Student: How does a nanobody grip a surface that mixes greasy side chains with acidic ones? This target is a PqqD family protein from Actinomycetes.

Target: MTIEQAPVRTVYALEPDVRIRPLPEWAGALVYTPHSPDLHYLNTTAWTVLELCPGRTRDELAEAFVEFVGDTGVEPEQARELLADTVATLRKQHIIAETG

Starting nanobody: QVQLQESGGGLVQAGGSLRLSCAASGSISRFISVGWYRQAPGKQRELVAHSYLRSYTDYADSVKGRFTISRDNAKNTVYLQMNSLKPEDTAVYYCNALRILGDDANIEYWGQGTQVTVSS

The predicted pose of the binder on its target:
């Protein structure tokens, strides 16, 4: 009997030492990136994507986000476009990265 | 439209315990945040505890170590276990939930509140 190794997965993760402070009263979050030192305010969409992305692949995140907003009247393609733009911004800000 | 209904409040002696429940009429797994606020007479409403999607939690400093928030997604219910209660915990406790509507829009749901009274 042979134990097969699982396929390597490329998933999202927080950048090292990132600090997150949710501000639910403002429907957003503050994020500190100590290694590219800056303080970022995340709006509701960015905060949601940040909450959903750790440990998920690109496809898993897209499915989760589409489902998360799906009964709010947002069409799946609109949700995917919003997600892609949001992920690009979070990566540019050094908040999240892909790892695997 | 989601409705939130609190229960479990009441009168308790200092040092006692209560467990608050918040039943949602819809799925709580679609809320980015669920939690509890409280408001004492003449004071501003304040955060007590929040639970977020990645299962981490926030607590007000005044309740850390005494209160525990939890959720049961299968029952669409949020709980607040309150131990070592003090008279200053006397307040109306409100269940709160936040949902994204997409495109930077959101909606906030509130319960009607449940009274907790801690006598000395």
């Amino acid at each position: 009997m042979t134990i097969e190794q699982a396929p390597v997965r490329t998933v999202y993760a927080l950048e090292p030492d990132v600090r997150i402070r949710p501000l639910p009263e403002w429907a957003g979050a503050l994020v500190y990136t100590p290694h590219s030192p800056d303080l970022h305010y995340l709006n509701t969409t960015a905060w949601t994507v940040l909450e959903l992305c750790p440990g998920r692949t690109r496809d898993e995140l897209a499915e989760a986000f589409v489902e998360f907003v799906g009964d709010t009247g947002v069409e799946p393609e609109q949700a995917r476009e919003l997600l892609a733009d949001t992920v690009a911004t979070l990566r540019k800000q050094h908040i999240i990265a892909e790892t695997g | 439209q989601v409705q939130l209904q609190e229960s479990g409040g009441g009168l308790v002696q200092a040092g006692g315990s209560l467990r608050l429940s918040c039943a949602a009429s819809g799925s709580i797994s679609r809320f980015i945040s669920v939690g509890w606020y409280r408001q004492a007479p003449g004071k501003q409403r304040e955060l007590v505890a929040h639970s977020y999607l990645r299962s981490y939690t926030d607590y007000a400093d005044s309740v850390k170590g005494r209160f525990t928030i939890s959720r049961d997604n299968a029952k669409n219910t949020v709980y607040l276990q309150m131990n070592s209660l003090k008279p200053e915990d006397t307040a109306v406790y409100y269940c709160n939930a936040l949902r994204i509507l997409g495109d930077d829009a959101n909606i906030e749901y509130w319960g009607q509140g449940t009274q907790v009274t801690v006598s000395s």

Tutor: It must cover nonpolar groups without stranding charges away from water. All structures and binding effects here are computed, not measured. Numbering runs sequentially along each chain. Mutated residues are the nanobody's, and their contact partners are the target's.

Student: Round one combines F31I and I100K. Phe31 in CDR1 grazes Phe68, while Ile100 in CDR3 rests on Thr44, Thr45 and Phe68. Is this variant predicted to bind more strongly?

Tutor: No, far more weakly, and no reliable complex emerges. Lysine may bury a charge where isoleucine fits, though F31I could contribute.

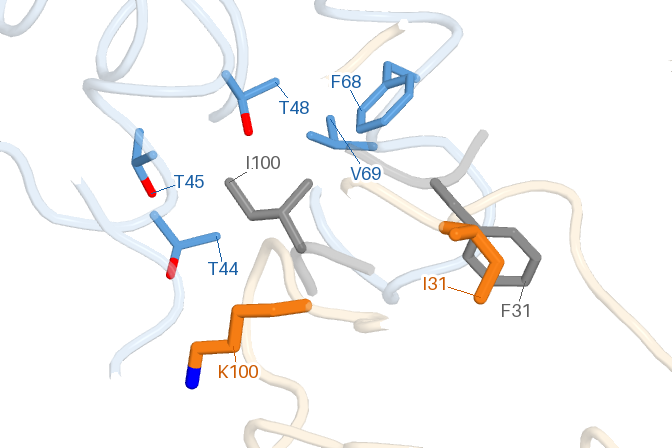
I100K and F31I near target Thr44, Thr45 and Phe68, with old side chains gray, new ones orange and target residues blue. These views use one predicted model apiece and draw its polar contacts as dashes; the text goes by what most predictions agree on, which may be fewer bonds.

Student: In CDR3, Asn106 hydrogen-bonds to Thr44, and Glu108 has no lasting partner. Do N106Y and E108F sacrifice strength?

Tutor: No, predicted strength improves greatly, making this the running best. Tyr106 meets Ala27 and Thr44, and Phe108 covers Pro24, Glu25 and Ala27. The added ring contacts probably outweigh a lost salt bridge between binder Arg30 and Glu67.

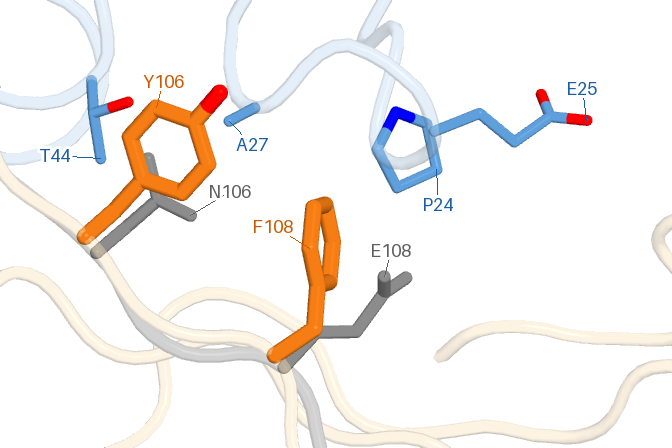
N106Y and E108F beside target Pro24, Glu25, Ala27 and Thr44.

Student: In CDR2, Leu53 contacts Glu51, Leu52 and Phe68, while Tyr56 touches Pro22 and bonds to Glu51. CDR3's Asp104 bonds to Asn43. How would you classify L53Y, Y56D and D104T together?

Tutor: Predicted binding decreases. Tyr53 keeps those neighbors and bonds to target Arg56, but Asp56 disengages and Thr104 hardly reaches Asn43. Those losses may dominate.

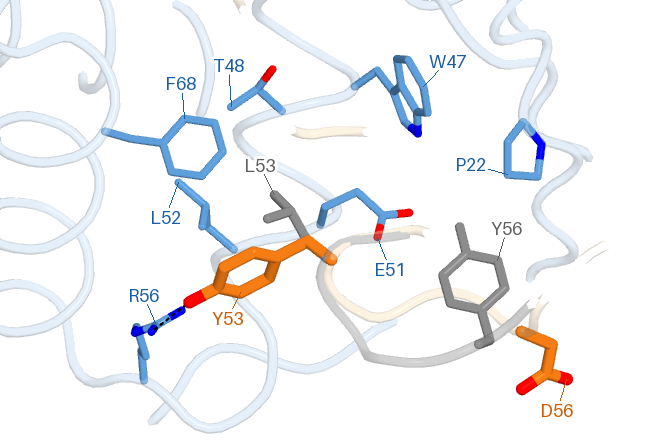
L53Y and Y56D near target Pro22, Glu51, Leu52 and Phe68.

Student: Tyr52 in CDR2 lies against Pro22, Pro24 and Trp47. Ile100 is as before, and Gly102's backbone bonds to Thr45. With Y52K, I100E and G102D, is binding stronger or weaker than the running best?

Tutor: Much weaker in prediction, with no credible arrangement. Charges replacing nonpolar contacts are a plausible cause.

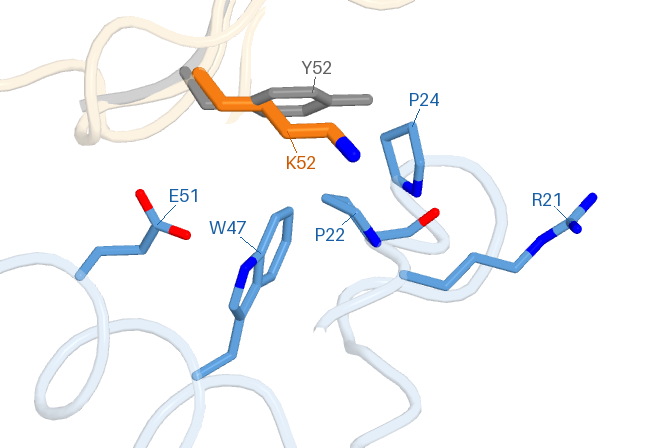
Y52K, laid onto the earlier design's pose, near target Pro22, Pro24 and Trp47.

Student: Tyr56 touches Pro22 and Glu51, CDR3's Leu98 touches Ala27 and Trp47, and Tyr106 touches Ala27 and Thr44. After Y56M, L98E and Y106D, does the nanobody attach better?

Tutor: No, it is predicted to attach far less well and finds no dependable placement. The new acids probably suit the nonpolar patch around Ala27 poorly.

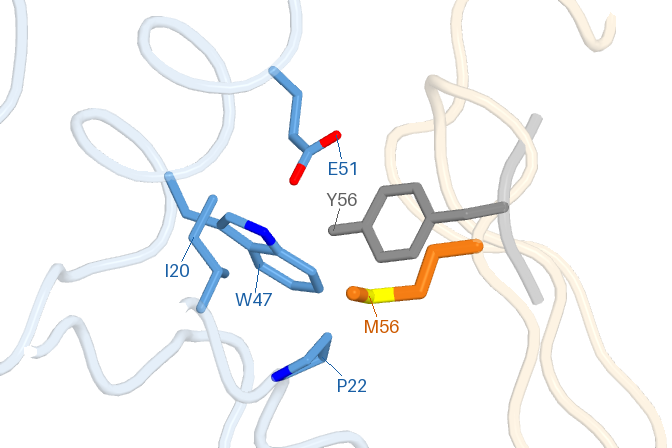
Y56M near target Ile20, Pro22, Trp47 and Glu51.

Student: CDR1's Ile32 sits on Trp47 and Thr48, Ile100 on Thr44, Thr45 and Phe68, and Asp104 bonds to Asn43. How would binding shift with I32L, I100L and D104N?

Tutor: It is expected to strengthen, and this becomes the running best. Leu32 adds Glu51, Leu100 trades Phe68 for Thr48, Phe65 and Val69, and Asn104 adds a backbone bond to Thr45. Leucine's different branching may fit better, but the credit is shared.

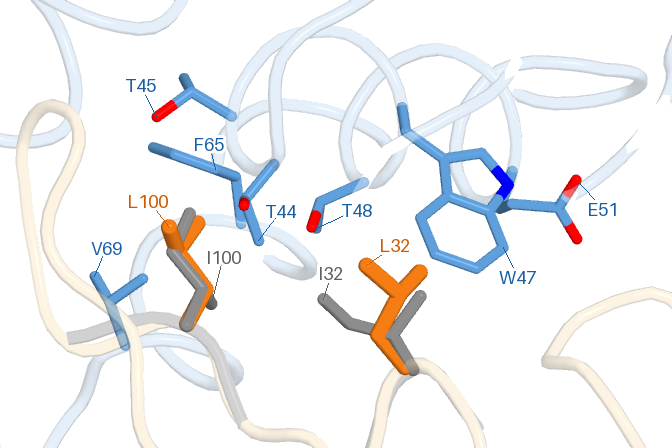
I100L and I32L against target Trp47, Thr48, Phe65 and Val69.

Student: Leu53 contacts Glu51, Leu52 and Phe68, Tyr56 covers Pro22, and Asn104 bonds to Asn43 and Thr45. Is the L53S, Y56S, N104V variant predicted to bind more strongly?

Tutor: No, it appears weaker. Ser53 retains only Glu51, while Ser56 and Val104 lose their partners. Serine seems too short, and valine's side chain cannot hydrogen-bond.

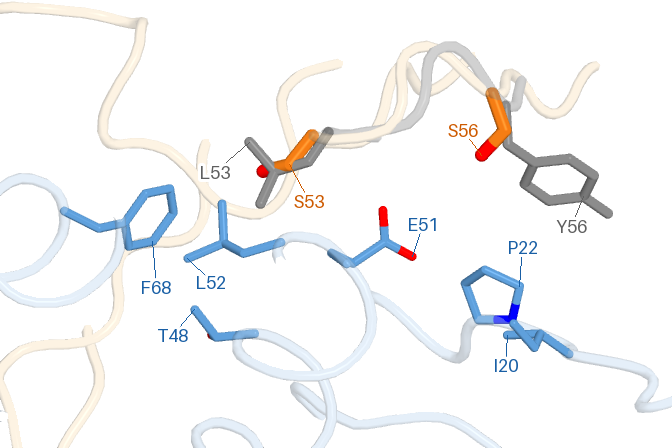
L53S and Y56S near target Pro22, Glu51, Leu52 and Phe68.

Student: CDR1's Arg30 pairs with Asp71, and both it and CDR3's Arg99 bond to Gly70's backbone. Tyr52 covers Pro22, Pro24 and Trp47. Do R30Y, Y52F and R99S sacrifice strength?

Tutor: Yes, predicted strength falls sharply. Phe52 keeps its contacts, Tyr30 moves to Glu67 and Phe68, and Ser99 lets go. Removing positive charge beside an acidic loop is the likelier cause.

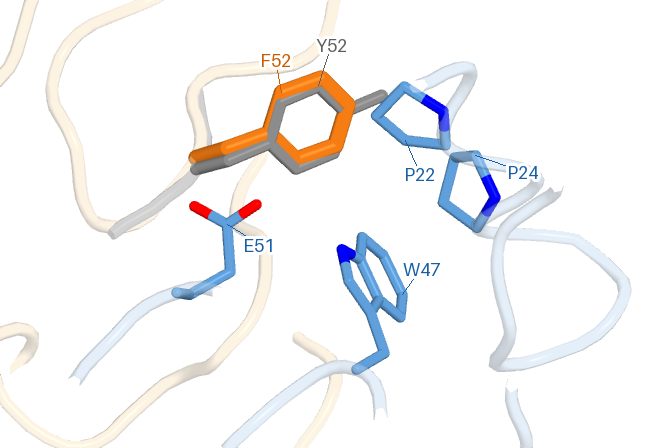
Y52F against target Pro22, Pro24 and Trp47.

Student: CDR2's Asp58 brushes Pro22, and Gly102 brushes Thr45, Val74 and Leu82. How would you classify D58I with G102Y?

Tutor: A large predicted decrease. Yet Ile58 gains Pro22 and Pro24, and Tyr102 engages Val74, Gln78 and Leu82. The contacts don't explain it, though the loop may need glycine's flexibility.

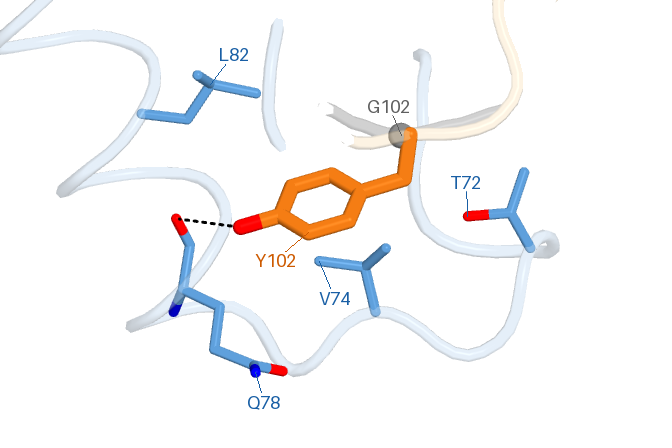
G102Y near target Val74, Gln78 and Leu82.

Student: Arg99 bonds to Gly70, Leu100 nestles among Thr44, Thr45, Thr48, Phe65 and Val69, and CDR3's Asp103 touches Leu82. Stronger or weaker with R99I, L100Q and D103R?

Tutor: Far weaker by prediction, without a trustworthy complex. Glutamine's amide may be costly to bury there, although the charge changes could matter too.

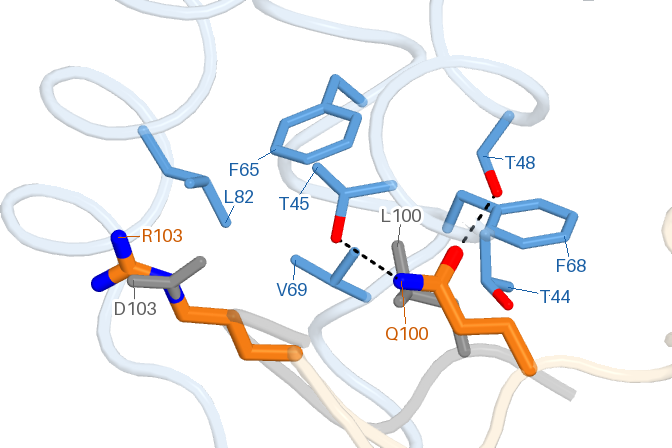
L100Q and D103R near target Thr48, Phe65, Val69 and Leu82.

Student: Asp58 skims Pro22, and Asp103 leans on Leu82. Does the nanobody attach better after D58G and D103G?

Tutor: No, the prediction is about as before, so the running best stays. Gly58 loses contact and Gly103 grazes Val74 and Leu82, while binder Leu47 picks up Pro24 and Glu25. Neither aspartate seems essential.

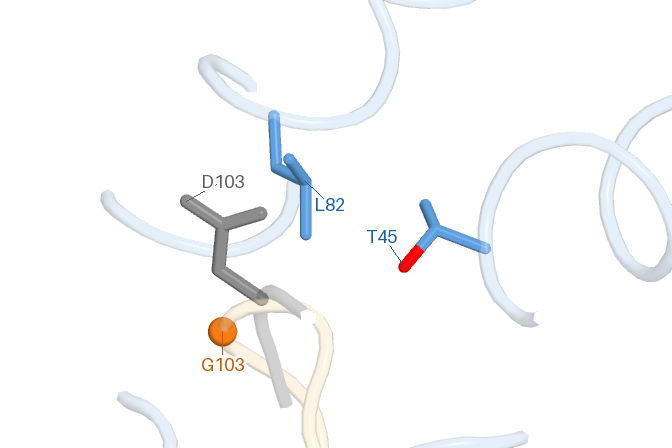
D103G near target Thr45 and Leu82.

Student: Leu32 contacts Trp47, Thr48 and Glu51, Tyr52 covers Pro22, Pro24 and Trp47, and Leu100 sits by Phe65 and Val69. How would L32G, Y52W and L100M shift binding?

Tutor: It would likely weaken greatly. Met100 keeps leucine's neighbors and adds Phe68, but Gly32 leaves Trp47 and Trp52 abandons the prolines. I suspect a gap at 32 and a poor fit at 52.

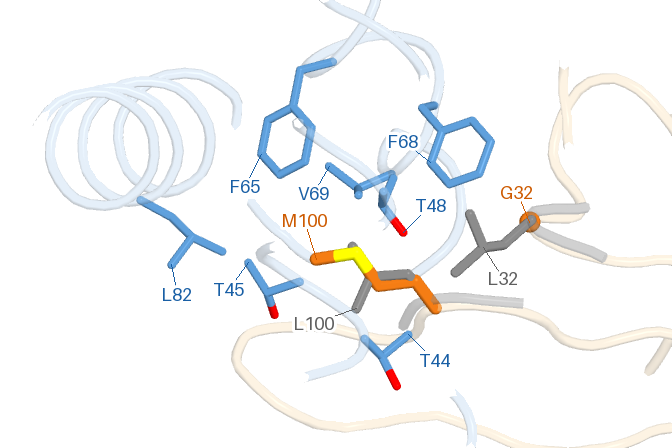
L100M and L32G near target Thr48, Phe65, Phe68 and Val69.

Student: CDR2's Arg54 touches Pro54 and bonds through its backbone to Glu51. Phe108 covers Pro24, Glu25 and Ala27. Is R54N with F108E predicted to bind more strongly?

Tutor: No, more weakly. Asn54 only skims its partners, and Glu108 makes no lasting contact. Both changes make the binder more negative near target glutamates, which probably hurts.

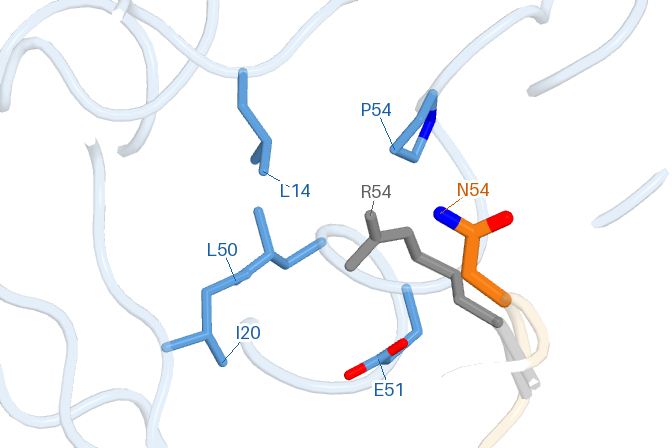
R54N near target Glu51 and Pro54.

Student: Tyr56 rests on Pro22, and Arg99 bonds to Gly70. Do Y56F and R99G sacrifice strength?

Tutor: Yes, predicted strength drops. Phe56 still covers Pro22, whereas Gly99 disengages. Losing arginine is the likelier cause, though the missing hydroxyl could count.

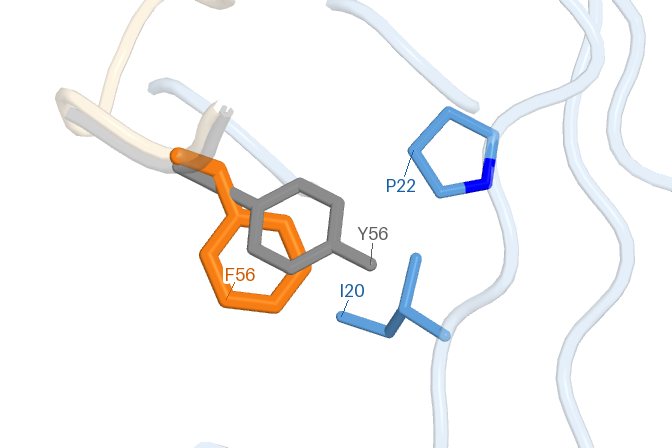
Y56F beside target Ile20 and Pro22.

Student: Arg30 engages Gly70 and Asp71, CDR1's Ser33 grazes Pro24 and Trp47, and CDR3's Ala105 has no steady partner. How would you classify R30K, S33V and A105V?

Tutor: Predicted binding increases, giving a new running best. Lys30 forms salt bridges with Glu67 and Asp71, and Val33 settles against Pro24 and Trp47. Either could help, while Val105 stays off the target. Binder framework Tyr37 also gains a bond to Glu25.

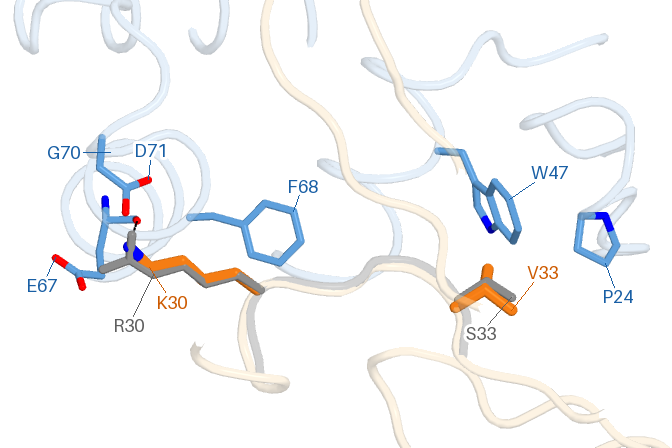
R30K and S33V near target Pro24, Trp47, Glu67 and Asp71.

Student: Leu32 and Tyr52 flank Trp47, and Arg54 now forms a salt bridge with Glu51. Stronger or weaker with L32Y, Y52T and R54Y?

Tutor: Much weaker in prediction, with no convincing placement. Tyrosine may crowd position 32, threonine lacks a covering ring, and the arginine's charge is gone.

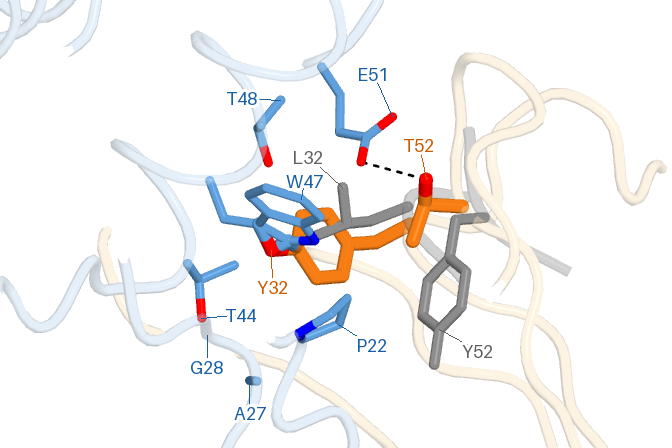
L32Y and Y52T near target Pro22, Trp47, Thr48 and Glu51.

Student: Val33 contacts Pro24 and Trp47, and Phe108 touches Glu25. Does the nanobody attach better after V33S and F108D?

Tutor: No, less well as modelled. Ser33 hardly reaches its partners, Asp108 disengages, and binder Tyr37 loses its Glu25 bond. Both positions seem to prefer nonpolar side chains, though their effects aren't separated.

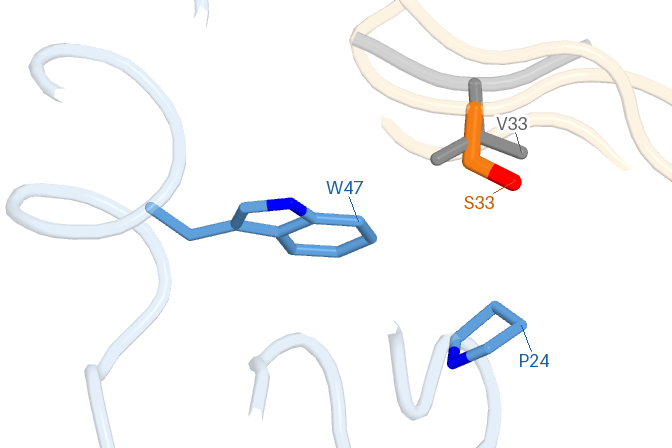
V33S beside target Pro24 and Trp47.

Student: Leu98 touches Ala27, and Asn104 contacts Asn43 and bonds to Thr44 and Thr45. How would L98Y and N104Y shift binding?

Tutor: It is expected to weaken greatly. Tyr98 moves to Pro24, and Tyr104 loses the hydrogen bonds. The rings may be too bulky here.

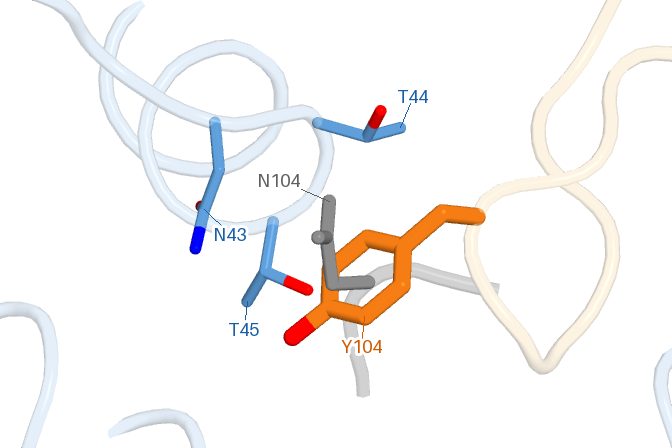
N104Y near target Asn43, Thr44 and Thr45.

Student: Which design is best overall?

Tutor: The one carrying N106Y, E108F, I32L, I100L, D104N, R30K, S33V and A105V. It has a confidently modelled interface and is predicted to bind far better than the start.

Final nanobody: QVQLQESGGGLVQAGGSLRLSCAASGSISKFLVVGWYRQAPGKQRELVAHSYLRSYTDYADSVKGRFTISRDNAKNTVYLQMNSLKPEDTAVYYCNALRLLGDNVYIFYWGQGTQVTVSS

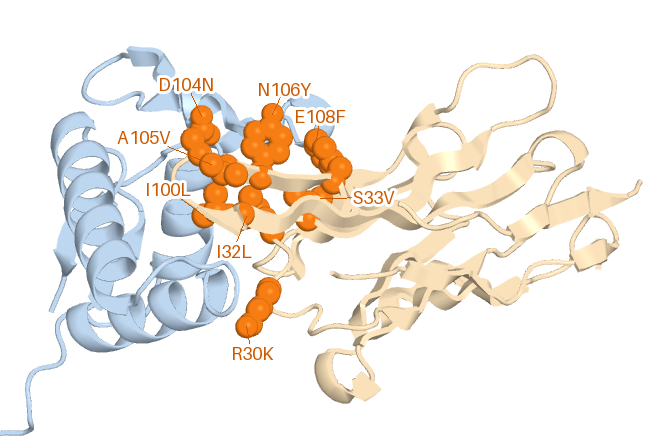
The final complex, with the target pale blue, the binder pale orange and changed side chains as orange spheres.

Student: So what does this target want?

Tutor: The predictions favor a nonpolar center with charged edges, though grouped mutations leave individual roles inferred. Binder Leu32, Val33 and Tyr52 cover the Trp47 and proline patch, while Leu53 and Leu100 fit along the helices. Leu98 and rings at 56, 106 and 108 extend that cover. Positive side chains at 30, 54 and 99 face target Glu67, Glu51 and Asp71, and a compact asparagine at 104 hydrogen-bonds around Thr44. Avoid charged or strongly polar groups at 100, acids at 56, 98, 106 and 108, large size changes at 32 and 52, and bulky rings at 98, 102 and 104.